Engineer: The target is small ribosomal subunit protein bS6 from a Planctomycetota bacterium: MADLMPELRGDIEPKPRLYEGMFIVDINRVGTDDRSVKRAVHSLLEKHGAKVLVSTRWAEREFCYPIKKQTRGIYHLVYFECKPEKIAEIKRDCYLSGDILRVMMLRVKRVPDKVALPDGGSLELDKERTTI

The starting antibody Fv, numbered sequentially along each chain, is: VH: DVQLQESGPSLVKPSQTLSLTCSVTGDSNPNGGRSWIRKFPGNRLEYMGYVLDEDDTFYNPSLKSRISITRDTSKNQYYLDLNSVTTEDTATYYCANGFLDYWGQGTLVTVSA VL: DIVLTQSPATLSVTPGNSVSLSCRASQSVGYNLHWYQQKSHESPRLLIKYADIRESGIPSRFRGRGRGTRFRLSINSVETEDFGMYFCQQFYSDPNTFGGGTKLEIK

Co-folded model of the target and the binder:
């Protein structure tokens, strides 16, 4: 049980943690332009207090197996800070949303300088411009 | 293409339970959420709640003690039960998908003695 | 509950002219705001999602803008099929809430 004094627990304010999220976006509902894709993803994240640090298209791919009867989609990669208790709510909102086919979120220690692309190349990561 | 259709009685007496069914066809996301919304005379819309699966529901606090939203995945149907209705529950009732981008046609339910 | 206040309540316009409808939220909803059109005897139709993204099949004369607490829906060169009710809806906080609507009618 946490004590009554915030500083005795080291920090009463739960610290946001860094996450990597891969959002598979339904192109038939959202389209493929970056603004629409980012709006669909960022609105769900920011609703729960997440701070988007990187937001970029990772790939547009055909699925090996249909997801919600879709055979292709956009894989949108996001690095964001979020309180851990909000991750379940973000996932629930993605599941409730018709615009996001699937989401995978993992806690990570840092935003990498680059990530591998499915075609064997790499993608340099820049901090996503966000509106406060 | 996703289609939602409400069905149920158009007239309900006060103190009874209003029960409506939403039938869904063409759904590419059968595990997605389904919502109920009602429109009162005078064009005021009220979000009533959703069901995502049997244990994952949200009910508007204004209706919490009276409302139940359930589903039958084998029939692709979703149900609204609103208990102890009064004339103030007279409205057009809509089912919609969870993000409210697809709506049924709506069904008018009148509550009167 | 987040209150959405739409103004004006009624807007009379001659086809061909342009209009702008207002929606104000009692607290910030970010971009979590949709715009709907509802014509007589029809269900609501999603026009604009996430404040400024036009839904597929919606004519380009419909444009949304705004973030936070202030939102507008513009209709350039109103056509006769555009008359009806327009609602804003926030999905930032449960319960979802709707504005009171703006009736767009022929002048």

Analyst: Every structure and every effect on binding discussed here comes from computation, not from an experiment.

Engineer: What happens with methionine in place of light Asp52, in CDR-L2?

Analyst: The design ranks far worse. The aspartate forms salt bridges with Arg35 and Arg39 on a target helix, and with methionine the complex cannot be modelled reliably. Losing the negative charge beside those arginines is the likely cause.

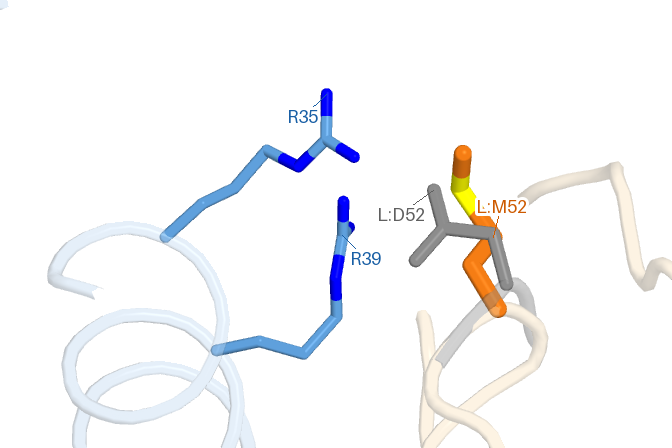
Methionine (orange) in place of light Asp52 (gray), with target Arg35 and Arg39 (blue). Throughout, dashed lines are the polar contacts of just the one model drawn; some don't hold up in repeat predictions, and the text doesn't count them.

Engineer: And arginine in place of light Tyr31, in CDR-L1?

Analyst: That is disfavored by the calculation. Either side chain lies against target Arg39, but arginine brings its own positive charge close, which probably causes repulsion.

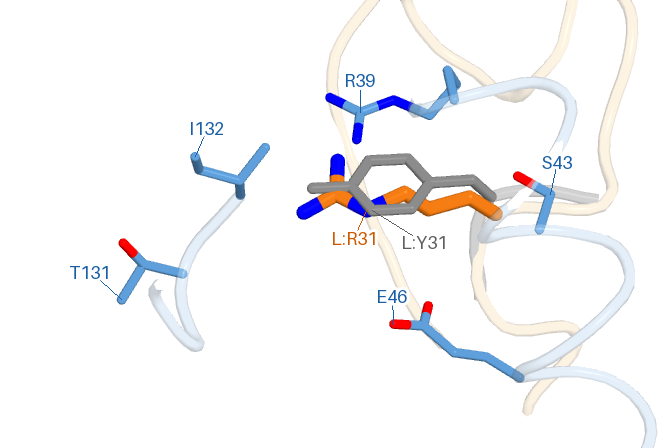
Arginine in place of light Tyr31, with target Arg39, Ser43 and Glu46.

Engineer: How about lysine in place of light Ile53, in CDR-L2?

Analyst: It ranks much worse. Isoleucine rests against target Arg35, Ser36 and Arg39, while the lysine design has no dependable predicted arrangement. Presumably a flexible, positive side chain is a poor match for this already positive patch.

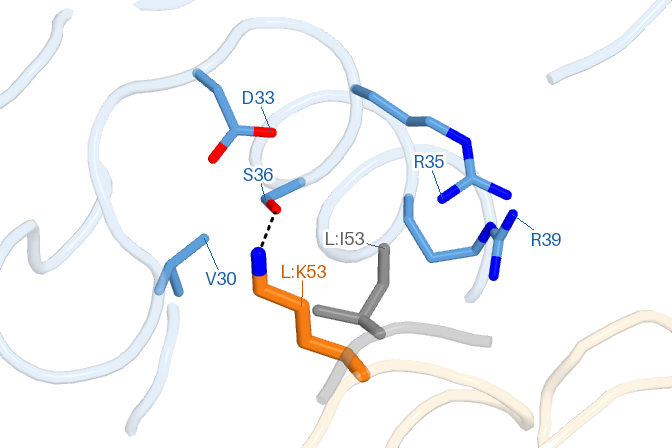
Lysine in place of light Ile53, with target Arg35, Ser36 and Arg39.

Engineer: What about tryptophan in place of heavy Tyr50, in CDR-H2, together with leucine in place of heavy Gly98, in CDR-H3?

Analyst: The calculation strongly disfavors the pair. In the parent sequence, the tyrosine hydrogen-bonds to target Arg92 and leans on target Leu96, which the glycine just grazes. The new contacts are too uncertain to describe. Both mutations add bulk, so crowding is plausible, but neither can be blamed individually.

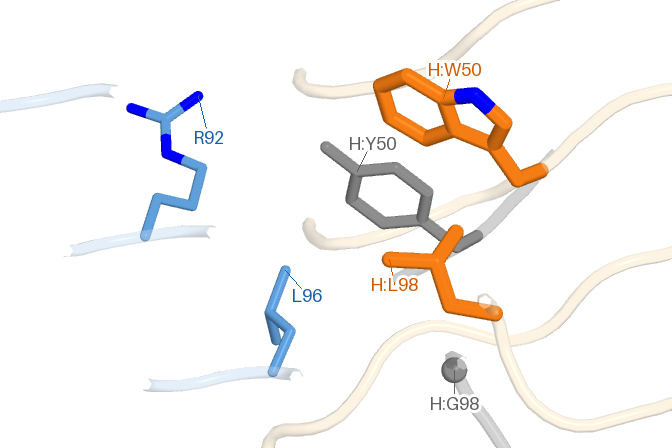
Tryptophan in place of heavy Tyr50 and leucine in place of heavy Gly98, with target Arg92 and Leu96.

Engineer: What does serine in place of light Tyr92 do, in CDR-L3?

Analyst: The ranking is about the same, so the parent sequence stays. Tyrosine lies along target Lys47, which serine hardly reaches, and heavy Ser28 also loses its contact with target Lys69. Those contacts appear to contribute little here.

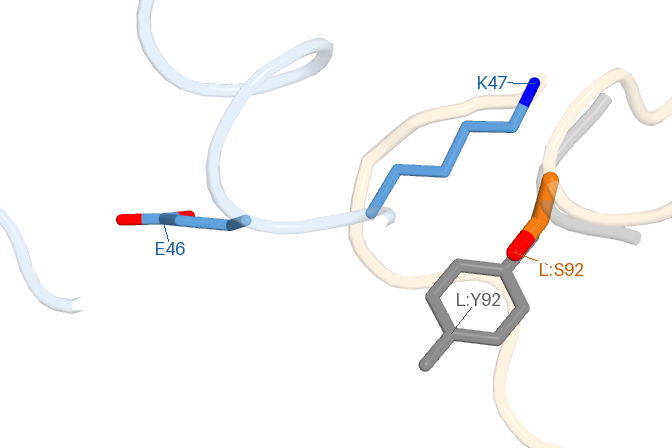
Serine in place of light Tyr92, with target Glu46 and Lys47.

Engineer: And phenylalanine in place of light Tyr31, combined with leucine in place of light Arg54, in CDR-L2?

Analyst: This design ranks roughly level with the parent sequence and is not carried forward. Phenylalanine meets target Arg39 as tyrosine does, which suggests the hydroxyl is dispensable. Neither residue at light position 54 makes a lasting contact with the target.

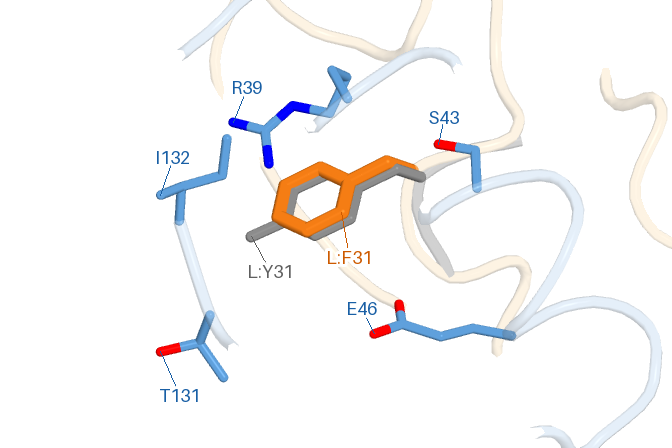
Phenylalanine in place of light Tyr31, with target Arg39, Ser43 and Glu46.

Engineer: Suppose a design has asparagine in place of heavy Asp53 in CDR-H2, tyrosine in place of heavy Phe99 in CDR-H3, and leucine in place of light Asn32 in CDR-L1?

Analyst: It ranks better and becomes the parent sequence. Where phenylalanine touches target Ser97, tyrosine also reaches target Leu44 and Leu96. Light Leu32 stays against target Ser43 and Lys47, though it gives up the asparagine's hydrogen bond to the Ser43 backbone. Heavy position 53 has no persistent target contact either way. Elsewhere, light Tyr50 gains a backbone hydrogen bond with target Arg39, and heavy Tyr50 loses its bond to target Arg92. Broader nonpolar packing may help, but this comparison cannot divide the credit.

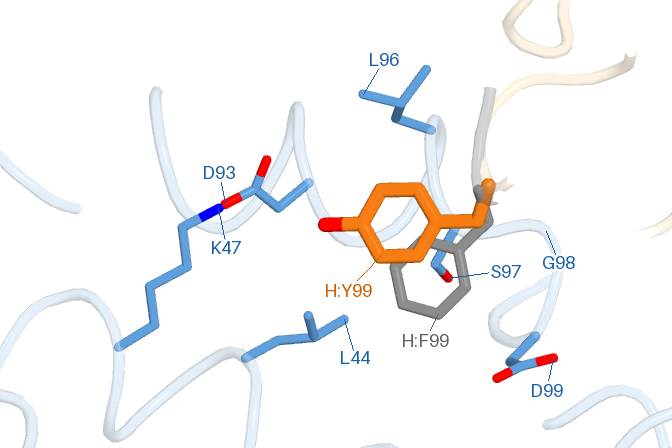
Tyrosine in place of heavy Phe99, with target Leu44, Leu96 and Ser97.

Engineer: What about alanine in place of heavy Gly32, in CDR-H1, with phenylalanine in place of light Asn96, in CDR-L3?

Analyst: The pair is favored by the calculation, and both mutations are kept. Neither old residue holds a contact with the target. Now the alanine brushes target Tyr95, the phenylalanine settles against target Leu96, and heavy Tyr50 recovers its hydrogen bond to target Arg92. Together they probably cover this hydrophobic patch more fully.

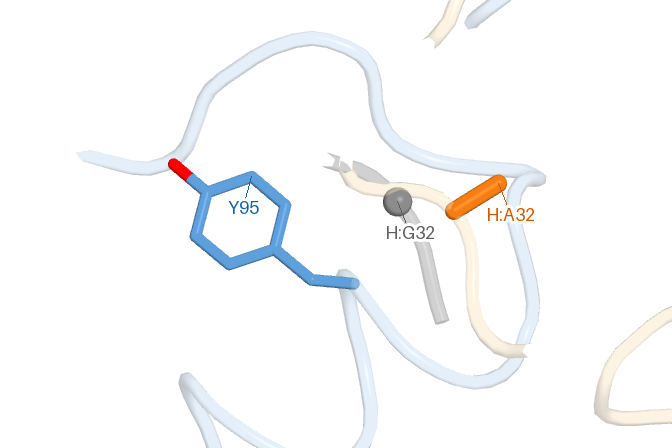
Alanine in place of heavy Gly32, with target Tyr95.

Engineer: How does phenylalanine in place of heavy Tyr99 fare, restoring the starting residue?

Analyst: It ranks better and joins the parent sequence. The ring still meets target Leu44, Leu96 and Ser97, and its backbone now hydrogen-bonds to that of Ser97. Light Leu32 also reaches target Leu44, and light Lys49 gains a salt bridge with target Asp99. This largely nonpolar site seems to prefer a ring without the hydroxyl, so the earlier gain may have come from the mutations accompanying tyrosine.

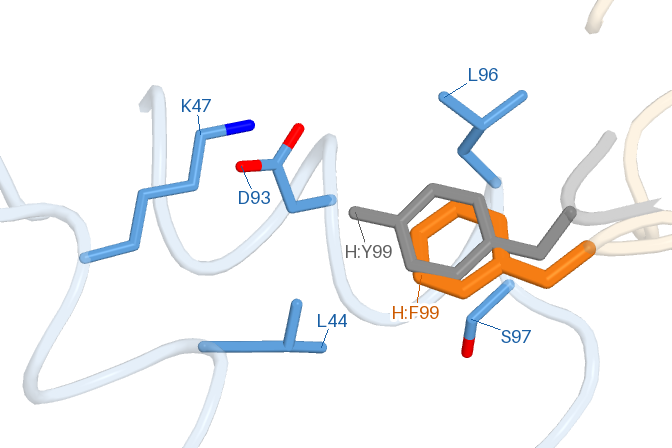
Phenylalanine in place of heavy Tyr99, with target Leu44, Leu96 and Ser97.

Engineer: And threonine in place of light Ser93, in CDR-L3?

Analyst: The ranking is essentially unchanged, and serine stays. Neither residue consistently touches the target, so the added methyl group probably has little to act on.

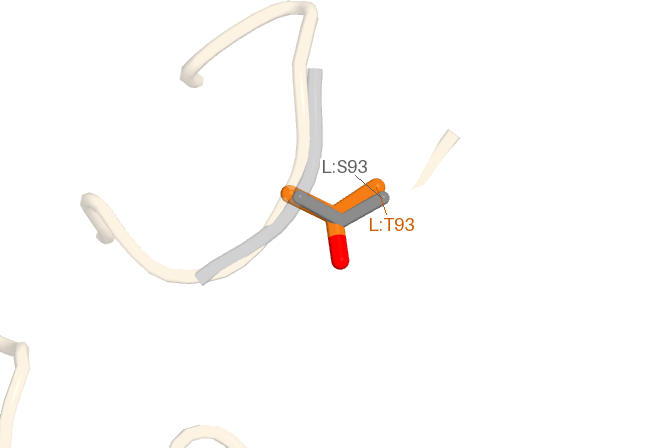
Threonine in place of light Ser93, with no target residue near enough to show.

Engineer: What about aspartate in place of heavy Asn53, also a return to the starting residue?

Analyst: That is strongly disfavored, so asparagine remains. Neither side chain engages the target steadily, and direct contacts do not explain the result. Elsewhere, heavy Tyr102 parts from target Arg29, light Leu32 parts from target Leu44, and light Asp52 loses a backbone hydrogen bond with target Arg35, while light Tyr50 gains one with target Arg39. The charge may act indirectly, through loop shape or how the antibody sits.

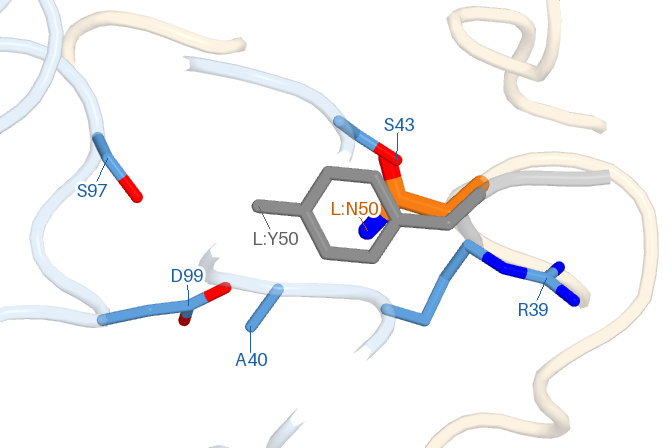
Aspartate in place of heavy Asn53, with no target residue near enough to show.

Engineer: Return to the same parent sequence. What does asparagine in place of light Tyr50 do, in CDR-L2?

Analyst: It ranks far worse and is dropped. Tyrosine spans target Arg39, Ala40, Ser43 and Asp99, and hydrogen-bonds to that aspartate. Asparagine reaches only Arg39, through packing and a backbone hydrogen bond. Although heavy Ser28 picks up target Lys68, heavy Asn29 loses its bond to the backbone of target Gly98, and heavy Gly33 and Leu52 lose contacts with target Leu96. The large ring seems to help seat both chains.

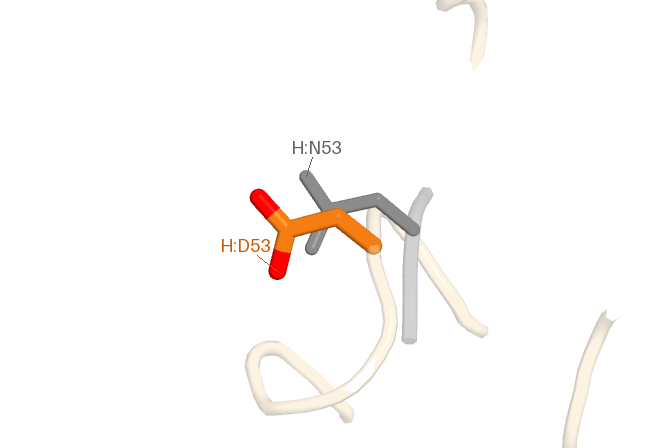
Asparagine in place of light Tyr50, with target Arg39, Ala40, Ser43 and Asp99.

Engineer: And proline in place of light Asp94, in CDR-L3?

Analyst: The calculation favors it, and it enters the parent sequence. The contacts offer no explanation: neither residue stays in touch with the target, and the design loses a salt bridge from heavy Asp27 to target Arg29 and a backbone hydrogen bond from light Phe91 to target Lys47. A stiffer loop or the removal of a charge might be responsible.

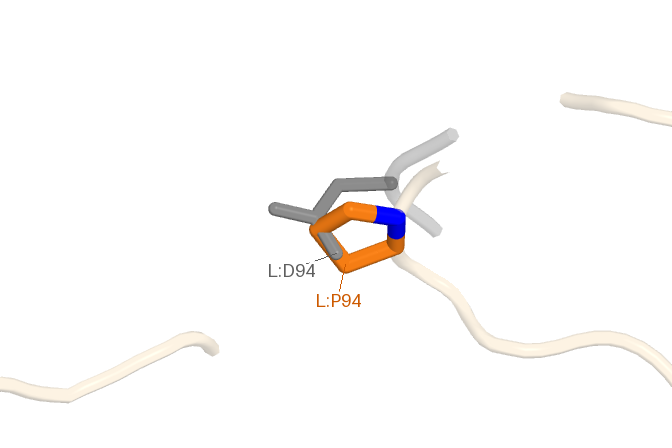
Proline in place of light Asp94, with no target residue near enough to show.

Engineer: What happens with alanine in place of heavy Phe99?

Analyst: The design ranks much worse, so phenylalanine stays. Alanine still touches target Ser97, but the ring's packing against target Leu44 and Leu96 disappears, and the backbone hydrogen bond shifts from Ser97 to Leu96. Heavy Asn29, Gly33 and Tyr50 lose interactions with target Leu101, Leu96 and Arg92, respectively, and light Lys49 comes near the like charge of target Arg29. New backbone hydrogen bonds from light Tyr50 and Phe91 apparently cannot make up for the missing ring.

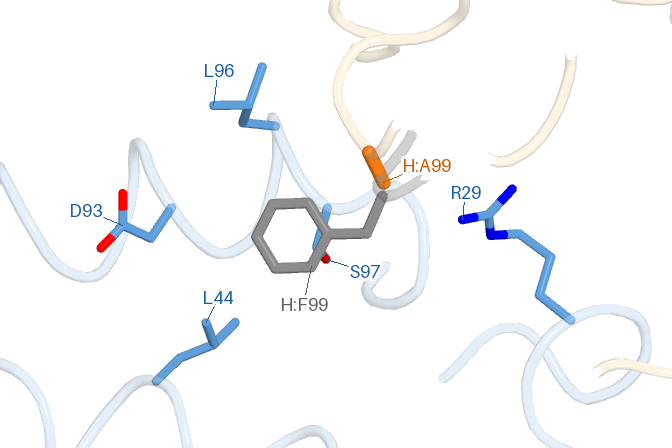
Alanine in place of heavy Phe99, with target Leu44, Leu96 and Ser97.

Engineer: Which design is best overall?

Analyst: The one with alanine in place of heavy Gly32, asparagine in place of heavy Asp53, leucine in place of light Asn32, proline in place of light Asp94 and phenylalanine in place of light Asn96. It ranks far better than the start, and its interface is predicted with confidence: VH: DVQLQESGPSLVKPSQTLSLTCSVTGDSNPNAGRSWIRKFPGNRLEYMGYVLNEDDTFYNPSLKSRISITRDTSKNQYYLDLNSVTTEDTATYYCANGFLDYWGQGTLVTVSA VL: DIVLTQSPATLSVTPGNSVSLSCRASQSVGYLLHWYQQKSHESPRLLIKYADIRESGIPSRFRGRGRGTRFRLSINSVETEDFGMYFCQQFYSPPFTFGGGTKLEIK

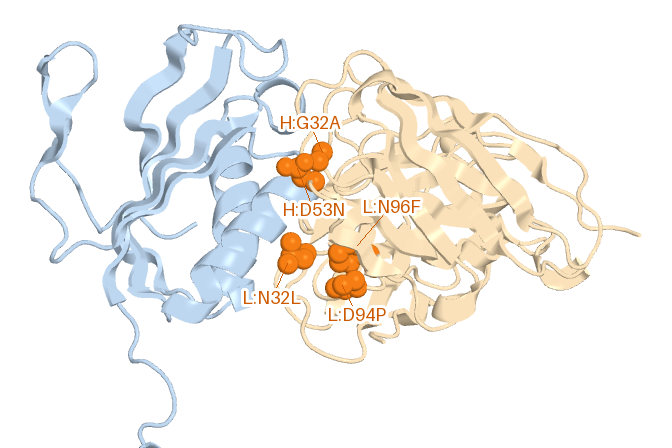
The final complex, with the target pale blue, the antibody pale orange and side chains that differ from the start as orange spheres.

Engineer: So what does this target want from a binder?

Analyst: The predictions favor hydrophobic cover over target Leu44, Tyr95 and Leu96. Heavy Phe99 is central, outranking both tyrosine and alanine, with heavy Leu52, light Leu32 and light Phe96 sharing the patch. Along the target helix bearing Arg35 and Arg39, they favor a negative charge at light position 52, isoleucine at light 53, tyrosine at light 50 and an aromatic ring at light 31. Heavy Asp56 and Asp101 also pair with target Arg92 and Arg29 in the model, though no mutation tests them. Away from direct contact, heavy Asn53 and light Pro94 are each preferred to aspartate.

The calculation disfavors new positive charges beside target Arg35 and Arg39, removing the charge of light Asp52, small replacements for the rings of light Tyr50 and heavy Phe99, and enlarging heavy positions 50 and 98 together.